Student: The target is an HPt domain-containing protein from a Chloroflexota bacterium: MYVFNISIRVLDNYILRVGILQSMDDFDVEEWAEMQTKYVTHIISEIPKIKAALNSKDYEGLRIFGHNIKGSGGMYGFDDVTDVGFKMESLAKAEDFNSLEAVVGELETIINAKNCK

The starting nanobody, numbered sequentially, is: QVQLVESGGGLVQAGGSLRLSCAASGNIPDRYIVGWYRQTPGSQRELVATIFGRRSRSAGNTNYVDSVKGRFTISGDNAKNTVYLQMSSLKPEDTAVYYCNLDTPSGGSTDSYSYWGQGTQVTVSS

Predicted complex (target, then binder):
Amino acid sequence: MYVFNISIRVLDNYILRVGILQSMDDFDVEEWAEMQTKYVTHIISEIPKIKAALNSKDYEGLRIFGHNIKGSGGMYGFDDVTDVGFKMESLAKAEDFNSLEAVVGELETIINAKNCK
Amino acid sequence: QVQLVESGGGLVQAGGSLRLSCAASGNIPDRYIVGWYRQTPGSQRELVATIFGRRSRSAGNTNYVDSVKGRFTISGDNAKNTVYLQMSSLKPEDTAVYYCNLDTPSGGSTDSYSYWGQGTQVTVSS
């Protein structure tokens, strides 16, 4: 077909996008959802530890946790987790207890909403 | 089940380079996320870099924490079931035990087990 000769880049991108979307819908969506569920479950299991760190004013523990979810949230498709991680890391460095308490509550809210059972 | 073995650590002068390897064996799934973490005594493991991988396709998305961007590169070799961390322009602050972590789907389970290696020591002298 002359589409190959004239618009190779456009046709290649179209075919790749359509093929990728169909494959992702059949297999990758289910496997992806499993990986996302594992990530959400892991963060849920960490919530009690995060709350204990808050109560003991372990700001370095909160900084590291925030740092880690800032770096990992987007890899699992959760930009909101990345954003909360950024806030948590920054506020822990500032040792801002009241703002950290609010951000831990925000994290709990968004992560529980993702745990759709 | 998957087993992970890190290697490539050692002593290097500041400004030097090292390449860490994380070799995976066992039933490696088609899709995975590998993270490199580092830990100093008395602290928790801290994320360094991640890579999203698929055995049947090219290496996927990567992500780096700010302190290593431009100095560290994460990459994969699916033929060897190995993920690498190329570390350049090393600083004394990079001194730590480096661990790799593999996250994989668990079929139908709500609980998933992350796999960790034993760690490899990196020491950067001034």

Tutor: All structures and binding effects here come from computation, not experiment.

Student: The binder's Pro105, in CDR3, rests against the target's Glu31 and Met35. What does Pro105 to Asn do?

Tutor: Predicted affinity decreases sharply, and no reliable pose emerges. Proline probably stiffens the loop while offering Met35 a nonpolar surface, and asparagine does neither.

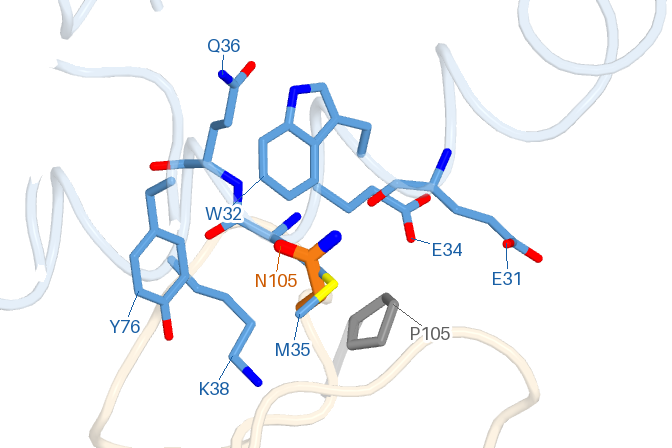
Pro105 to Asn near Glu31 and Met35, with the old side chain gray, the new one orange and target residues blue. The close-ups each come from a single predicted structure, whose polar contacts are dashed; the description keeps to bonds found in a majority of the models.

Student: Asp103, also in CDR3, touches the target's Tyr76 and hydrogen-bonds to it. What about Asp103 to Asn?

Tutor: Computed binding goes down. In a different pose, asparagine keeps both interactions with Tyr76 and also touches the target's Met75. The hydrogen bond alone seems insufficient, so the negative charge may matter.

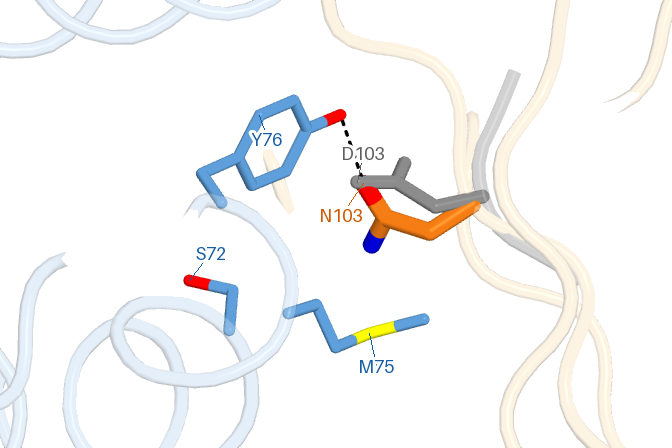
Asp103 to Asn, with the target's Met75 and Tyr76.

Student: And Asp103 to Gln, at that same Tyr76 contact?

Tutor: This design is far less likely to bind, by the model, and its placement is uncertain. Glutamine also lacks the charge, and its extra length may further spoil the geometry.

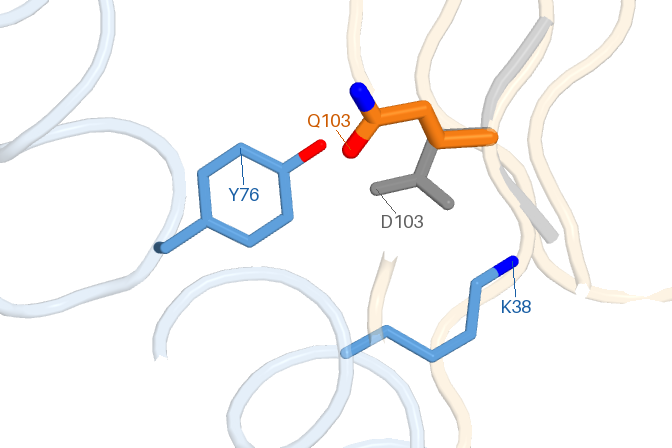
Asp103 to Gln, with the target's Lys38 and Tyr76.

Student: In CDR1, Ile33 lies against the target's Met35 and Tyr76. How does Ile33 to Tyr fare?

Tutor: It is predicted to destabilize the complex severely, with no dependable pose. This nonpolar spot may need a particular shape, which a large aromatic ring doesn't supply.

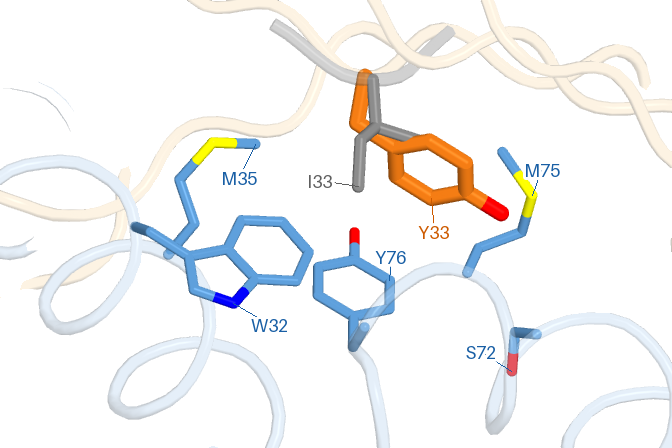
Ile33 to Tyr, with the target's Met35, Met75 and Tyr76.

Student: What if Ile33 to Leu meets those two residues instead?

Tutor: Predicted affinity decreases, though less than with tyrosine, and the pose is again uncertain. Leucine matches isoleucine in size and hydrophobicity, so the position of the branch probably counts.

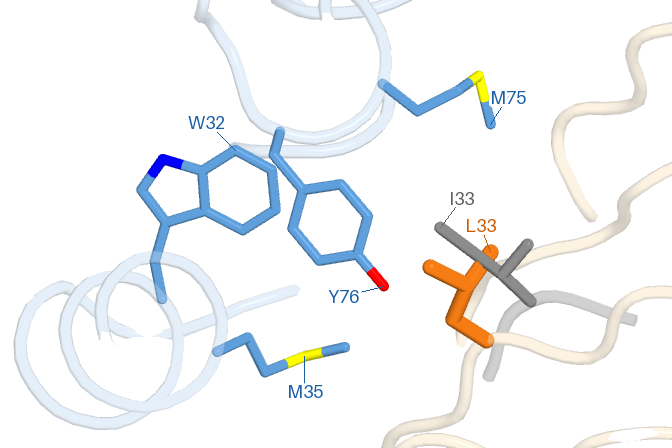
Ile33 to Leu, with the target's Trp32, Met35 and Tyr76.

Student: Arg31 in CDR1 forms a salt bridge with the target's Asp28 and hydrogen-bonds to its backbone, while touching Asp28, Glu31, Trp32 and Met35. What happens with Arg31 to Leu?

Tutor: Computed binding drops steeply, and the model cannot place the binder with confidence. Leucine can supply neither a charge nor a side-chain hydrogen bond, which this acidic patch likely needs.

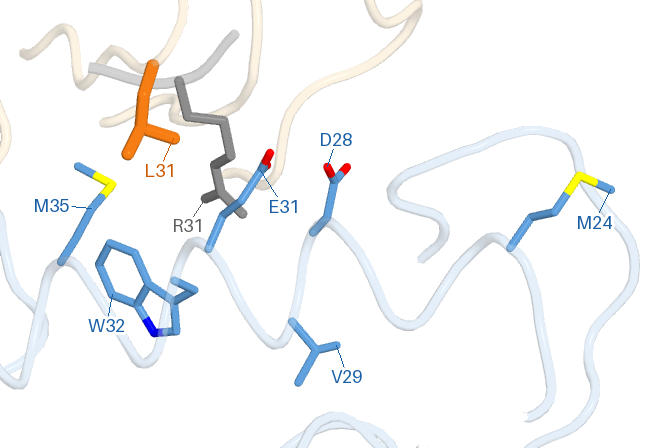
Arg31 to Leu, with the target's Asp28, Glu31, Trp32 and Met35.

Student: Arg54, in CDR2, also pairs with the target's Asp28. What about Arg54 to Lys?

Tutor: That change is predicted to weaken binding greatly, leaving no trustworthy pose. The charge remains, so arginine's longer reach or its multiple hydrogen-bond donors may be what matters.

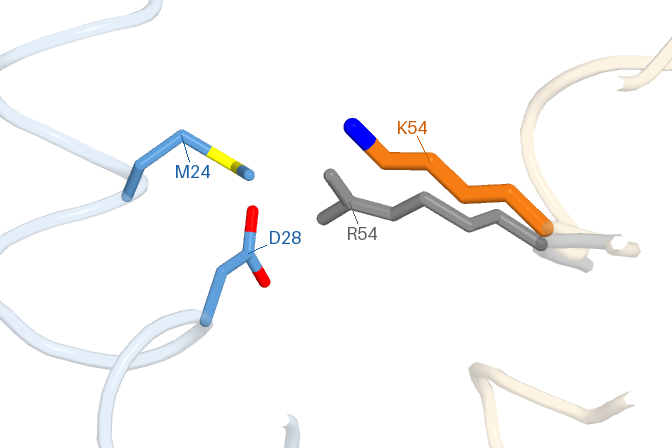
Arg54 to Lys, with the target's Met24 and Asp28.

Student: Back at the contact with the target's Met35 and Tyr76, what does Ile33 to Thr give?

Tutor: A large fall in predicted affinity, without a reliable pose. Threonine branches like isoleucine but is smaller and more polar. Together, the substitutions suggest this site wants both isoleucine's shape and its nonpolar bulk.

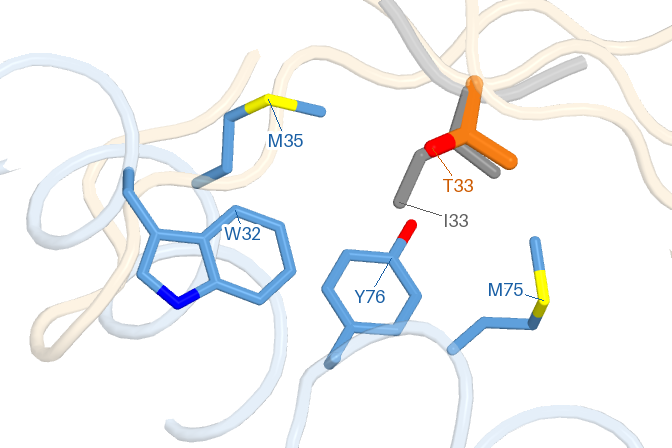
Ile33 to Thr, with the target's Met35, Met75 and Tyr76.

Student: And Pro105 to Arg, where proline touches the target's Glu31 and Met35?

Tutor: The design is much less likely to bind, by the model, and its pose is unresolved. Arginine could in principle pair with Glu31, but like asparagine it gives up the compact, rigid ring, the probable cost in both cases.

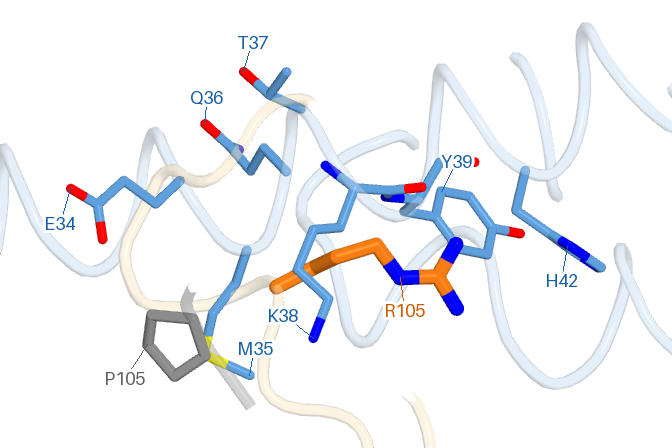
Pro105 to Arg, with the target's Glu34, Met35 and Lys38.

Student: Ile51 in CDR2 only grazes the target's Met75. How does Ile51 to Lys do?

Tutor: Predicted affinity increases, and this becomes the working design. Lysine likewise just brushes Met75. Elsewhere, the binder's Tyr113 gains contact with the target's Tyr39, and the binder's Arg31 loses touch with Trp32. Lysine's own contacts don't explain the gain, which may be indirect.

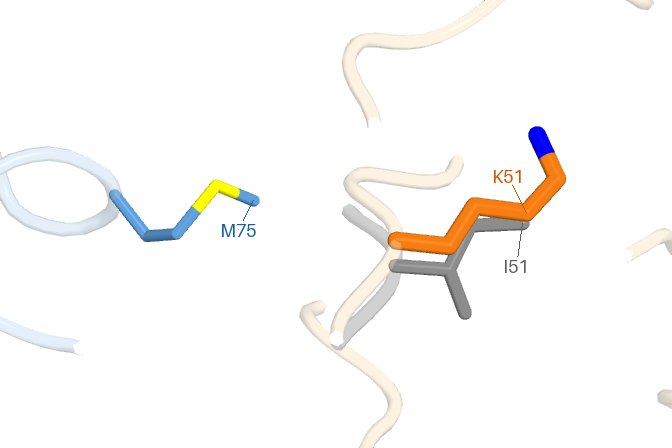
Ile51 to Lys, with the target's Met75.

Student: With Lys51 in place, take its neighbor Phe52, which sits against the target's Trp32. What about Phe52 to Tyr?

Tutor: Computed binding goes down a long way, and no convincing pose remains. Tyrosine adds only a hydroxyl, which may be crowded or lack a polar partner in these nonpolar surroundings.

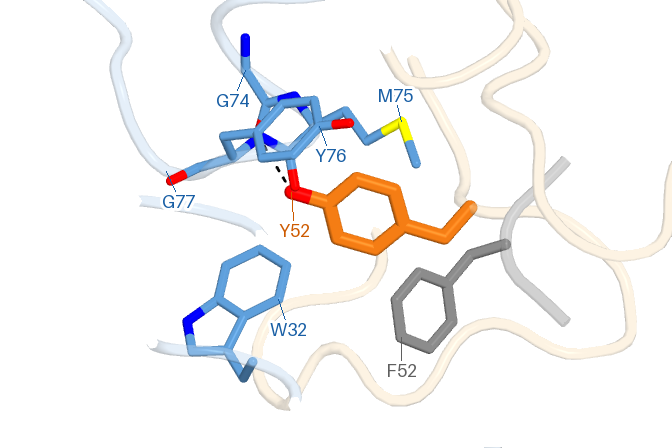
Phe52 to Tyr, with the target's Trp32, Met75 and Tyr76.

Student: Ser112 in CDR3 makes only glancing contact with the target's His42. What does Ser112 to Thr do?

Tutor: It is predicted to destabilize the complex greatly. Threonine finds no lasting target contact, and the pose shifts. The binder's Arg31 loses its packing and salt bridge with Asp28, and the binder's Glu46 comes off His67. Perhaps the added methyl alters the loop's shape.

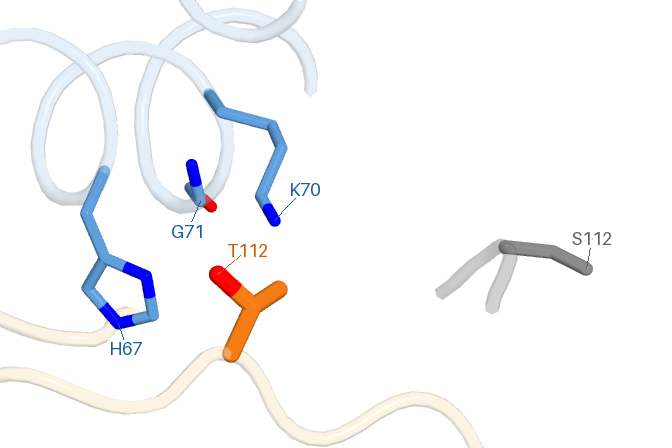
Ser112 to Thr, with the target's His67, Lys70 and Gly71.

Student: In the working design, Arg31 still touches the target's Asp28 and forms that salt bridge. What about Arg31 to Gly?

Tutor: Predicted affinity falls heavily, and the binder's position is uncertain. Like leucine, glycine removes the positive charge, the likely shared cause, and it also leaves no side chain for packing.

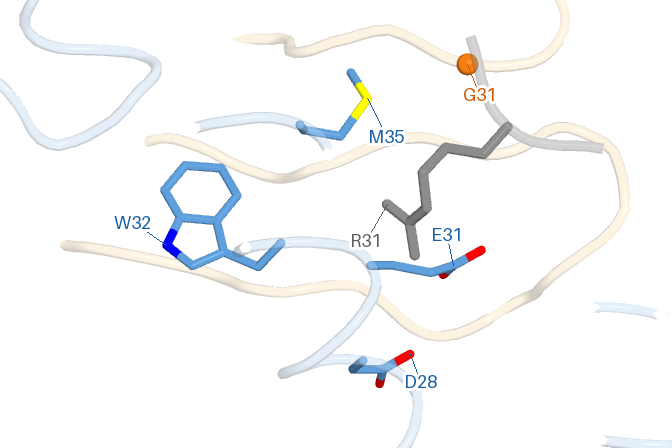
Arg31 to Gly, with the target's Asp28, Glu31 and Trp32.

Student: Ser109, in CDR3, has no consistent contact with the target. How does Ser109 to Ile fare?

Tutor: By the model, binding is far less likely, with no dependable pose. The contacts offer no explanation, though a bulky, branched residue might disturb the loop.

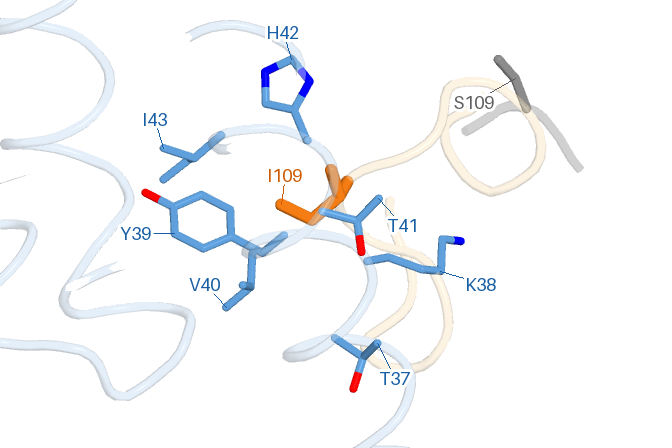
Ser109 to Ile, with the target's Lys38, Tyr39 and His42.

Student: Ser106 in CDR3 lightly brushes the target's Glu34 and Lys38. What happens with Ser106 to Arg?

Tutor: The change is predicted to strengthen binding, so it joins Lys51 in the working design. Arginine only skims Glu34. The binder's Arg31 leaves Asp28, now touching the target's Asp26 and Phe27 and hydrogen-bonding to the Asp26 backbone, while the binder's Ile33 loses contact with Trp32. Extra positive charge near an acidic surface may help, but Arg106 shows no salt bridge.

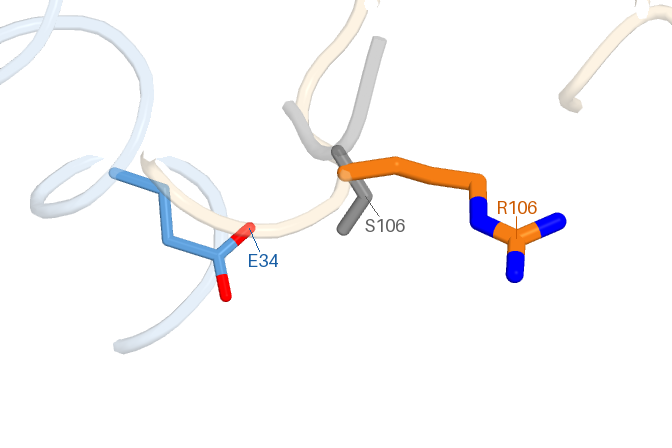
Ser106 to Arg, with the target's Glu34.

Student: Besides those Asp26 and Phe27 contacts, Arg31 now has a salt bridge with the target's Glu31. What does Arg31 to Leu do here?

Tutor: Computed binding goes down sharply. Leucine settles against the target's Glu31 and Met35 in a shifted pose. The binder's Ile33 gains packing with Trp32, as does Asp103 with Tyr76. However, the binder loses Phe52's contact with Met75, Arg54's hydrogen bond to the Asp26 backbone and Asp66's salt bridge with Lys70. Nonpolar contact apparently cannot replace this arginine's polar interactions.

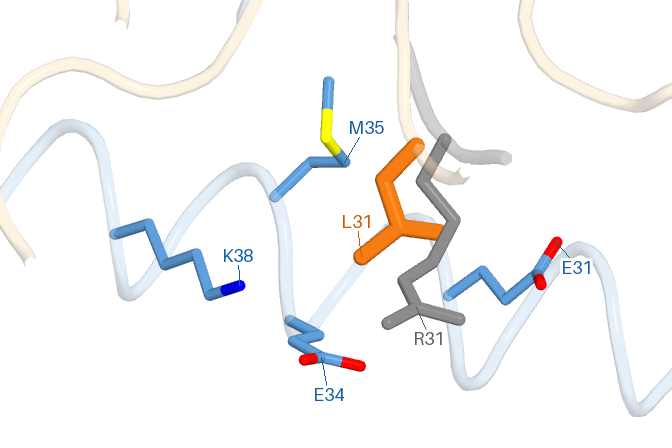
Arg31 to Leu, with the target's Glu31 and Met35.

Student: Which design comes out best overall?

Tutor: The one combining Ile51 to Lys and Ser106 to Arg. Its predicted affinity is far above the starting design's, and its modelled interface is confident: QVQLVESGGGLVQAGGSLRLSCAASGNIPDRYIVGWYRQTPGSQRELVATKFGRRSRSAGNTNYVDSVKGRFTISGDNAKNTVYLQMSSLKPEDTAVYYCNLDTPRGGSTDSYSYWGQGTQVTVSS

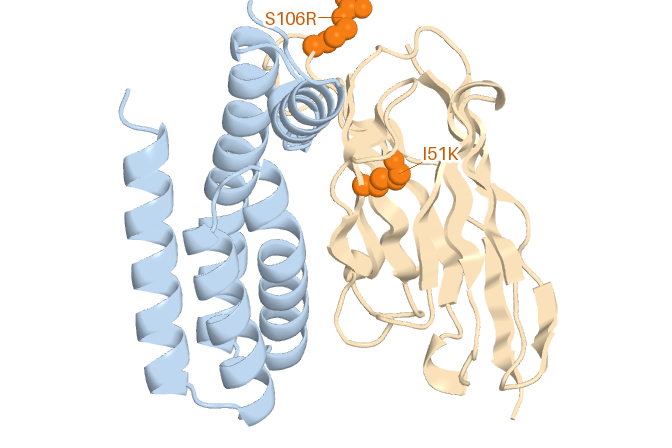
The whole final complex, with the target pale blue, the binder pale orange and the changed side chains, Lys51 and Arg106, as orange spheres.

Student: So what does this target want from a binder?

Tutor: The predictions favor arginines at binder positions 31 and 54, facing the target's acidic patch around Asp26, Asp28 and Glu31. They favor closely fitted nonpolar side chains, Ile33, Phe52 and Pro105, over the surface formed by the target's Phe27, Trp32, Met35, Met75 and Tyr76. Binder position 103 suits aspartate, which in the final model hydrogen-bonds to Tyr76 and forms a salt bridge with Lys38.

The binder's framework contributes too, though no design tests it. Glu46 and Asp66 pair with the target's Arg63 and Lys70, while the backbone at Arg45 and Leu47 hydrogen-bonds to Asn68, and at Leu47 also to His67.

The model favors positive side chains at the lightly touching binder positions 51 and 106, for reasons that remain unclear. It disfavors removing the charge at 31 or 103, branched replacements for the serines at 109 and 112, and even conservative swaps at 33, 52 and 54.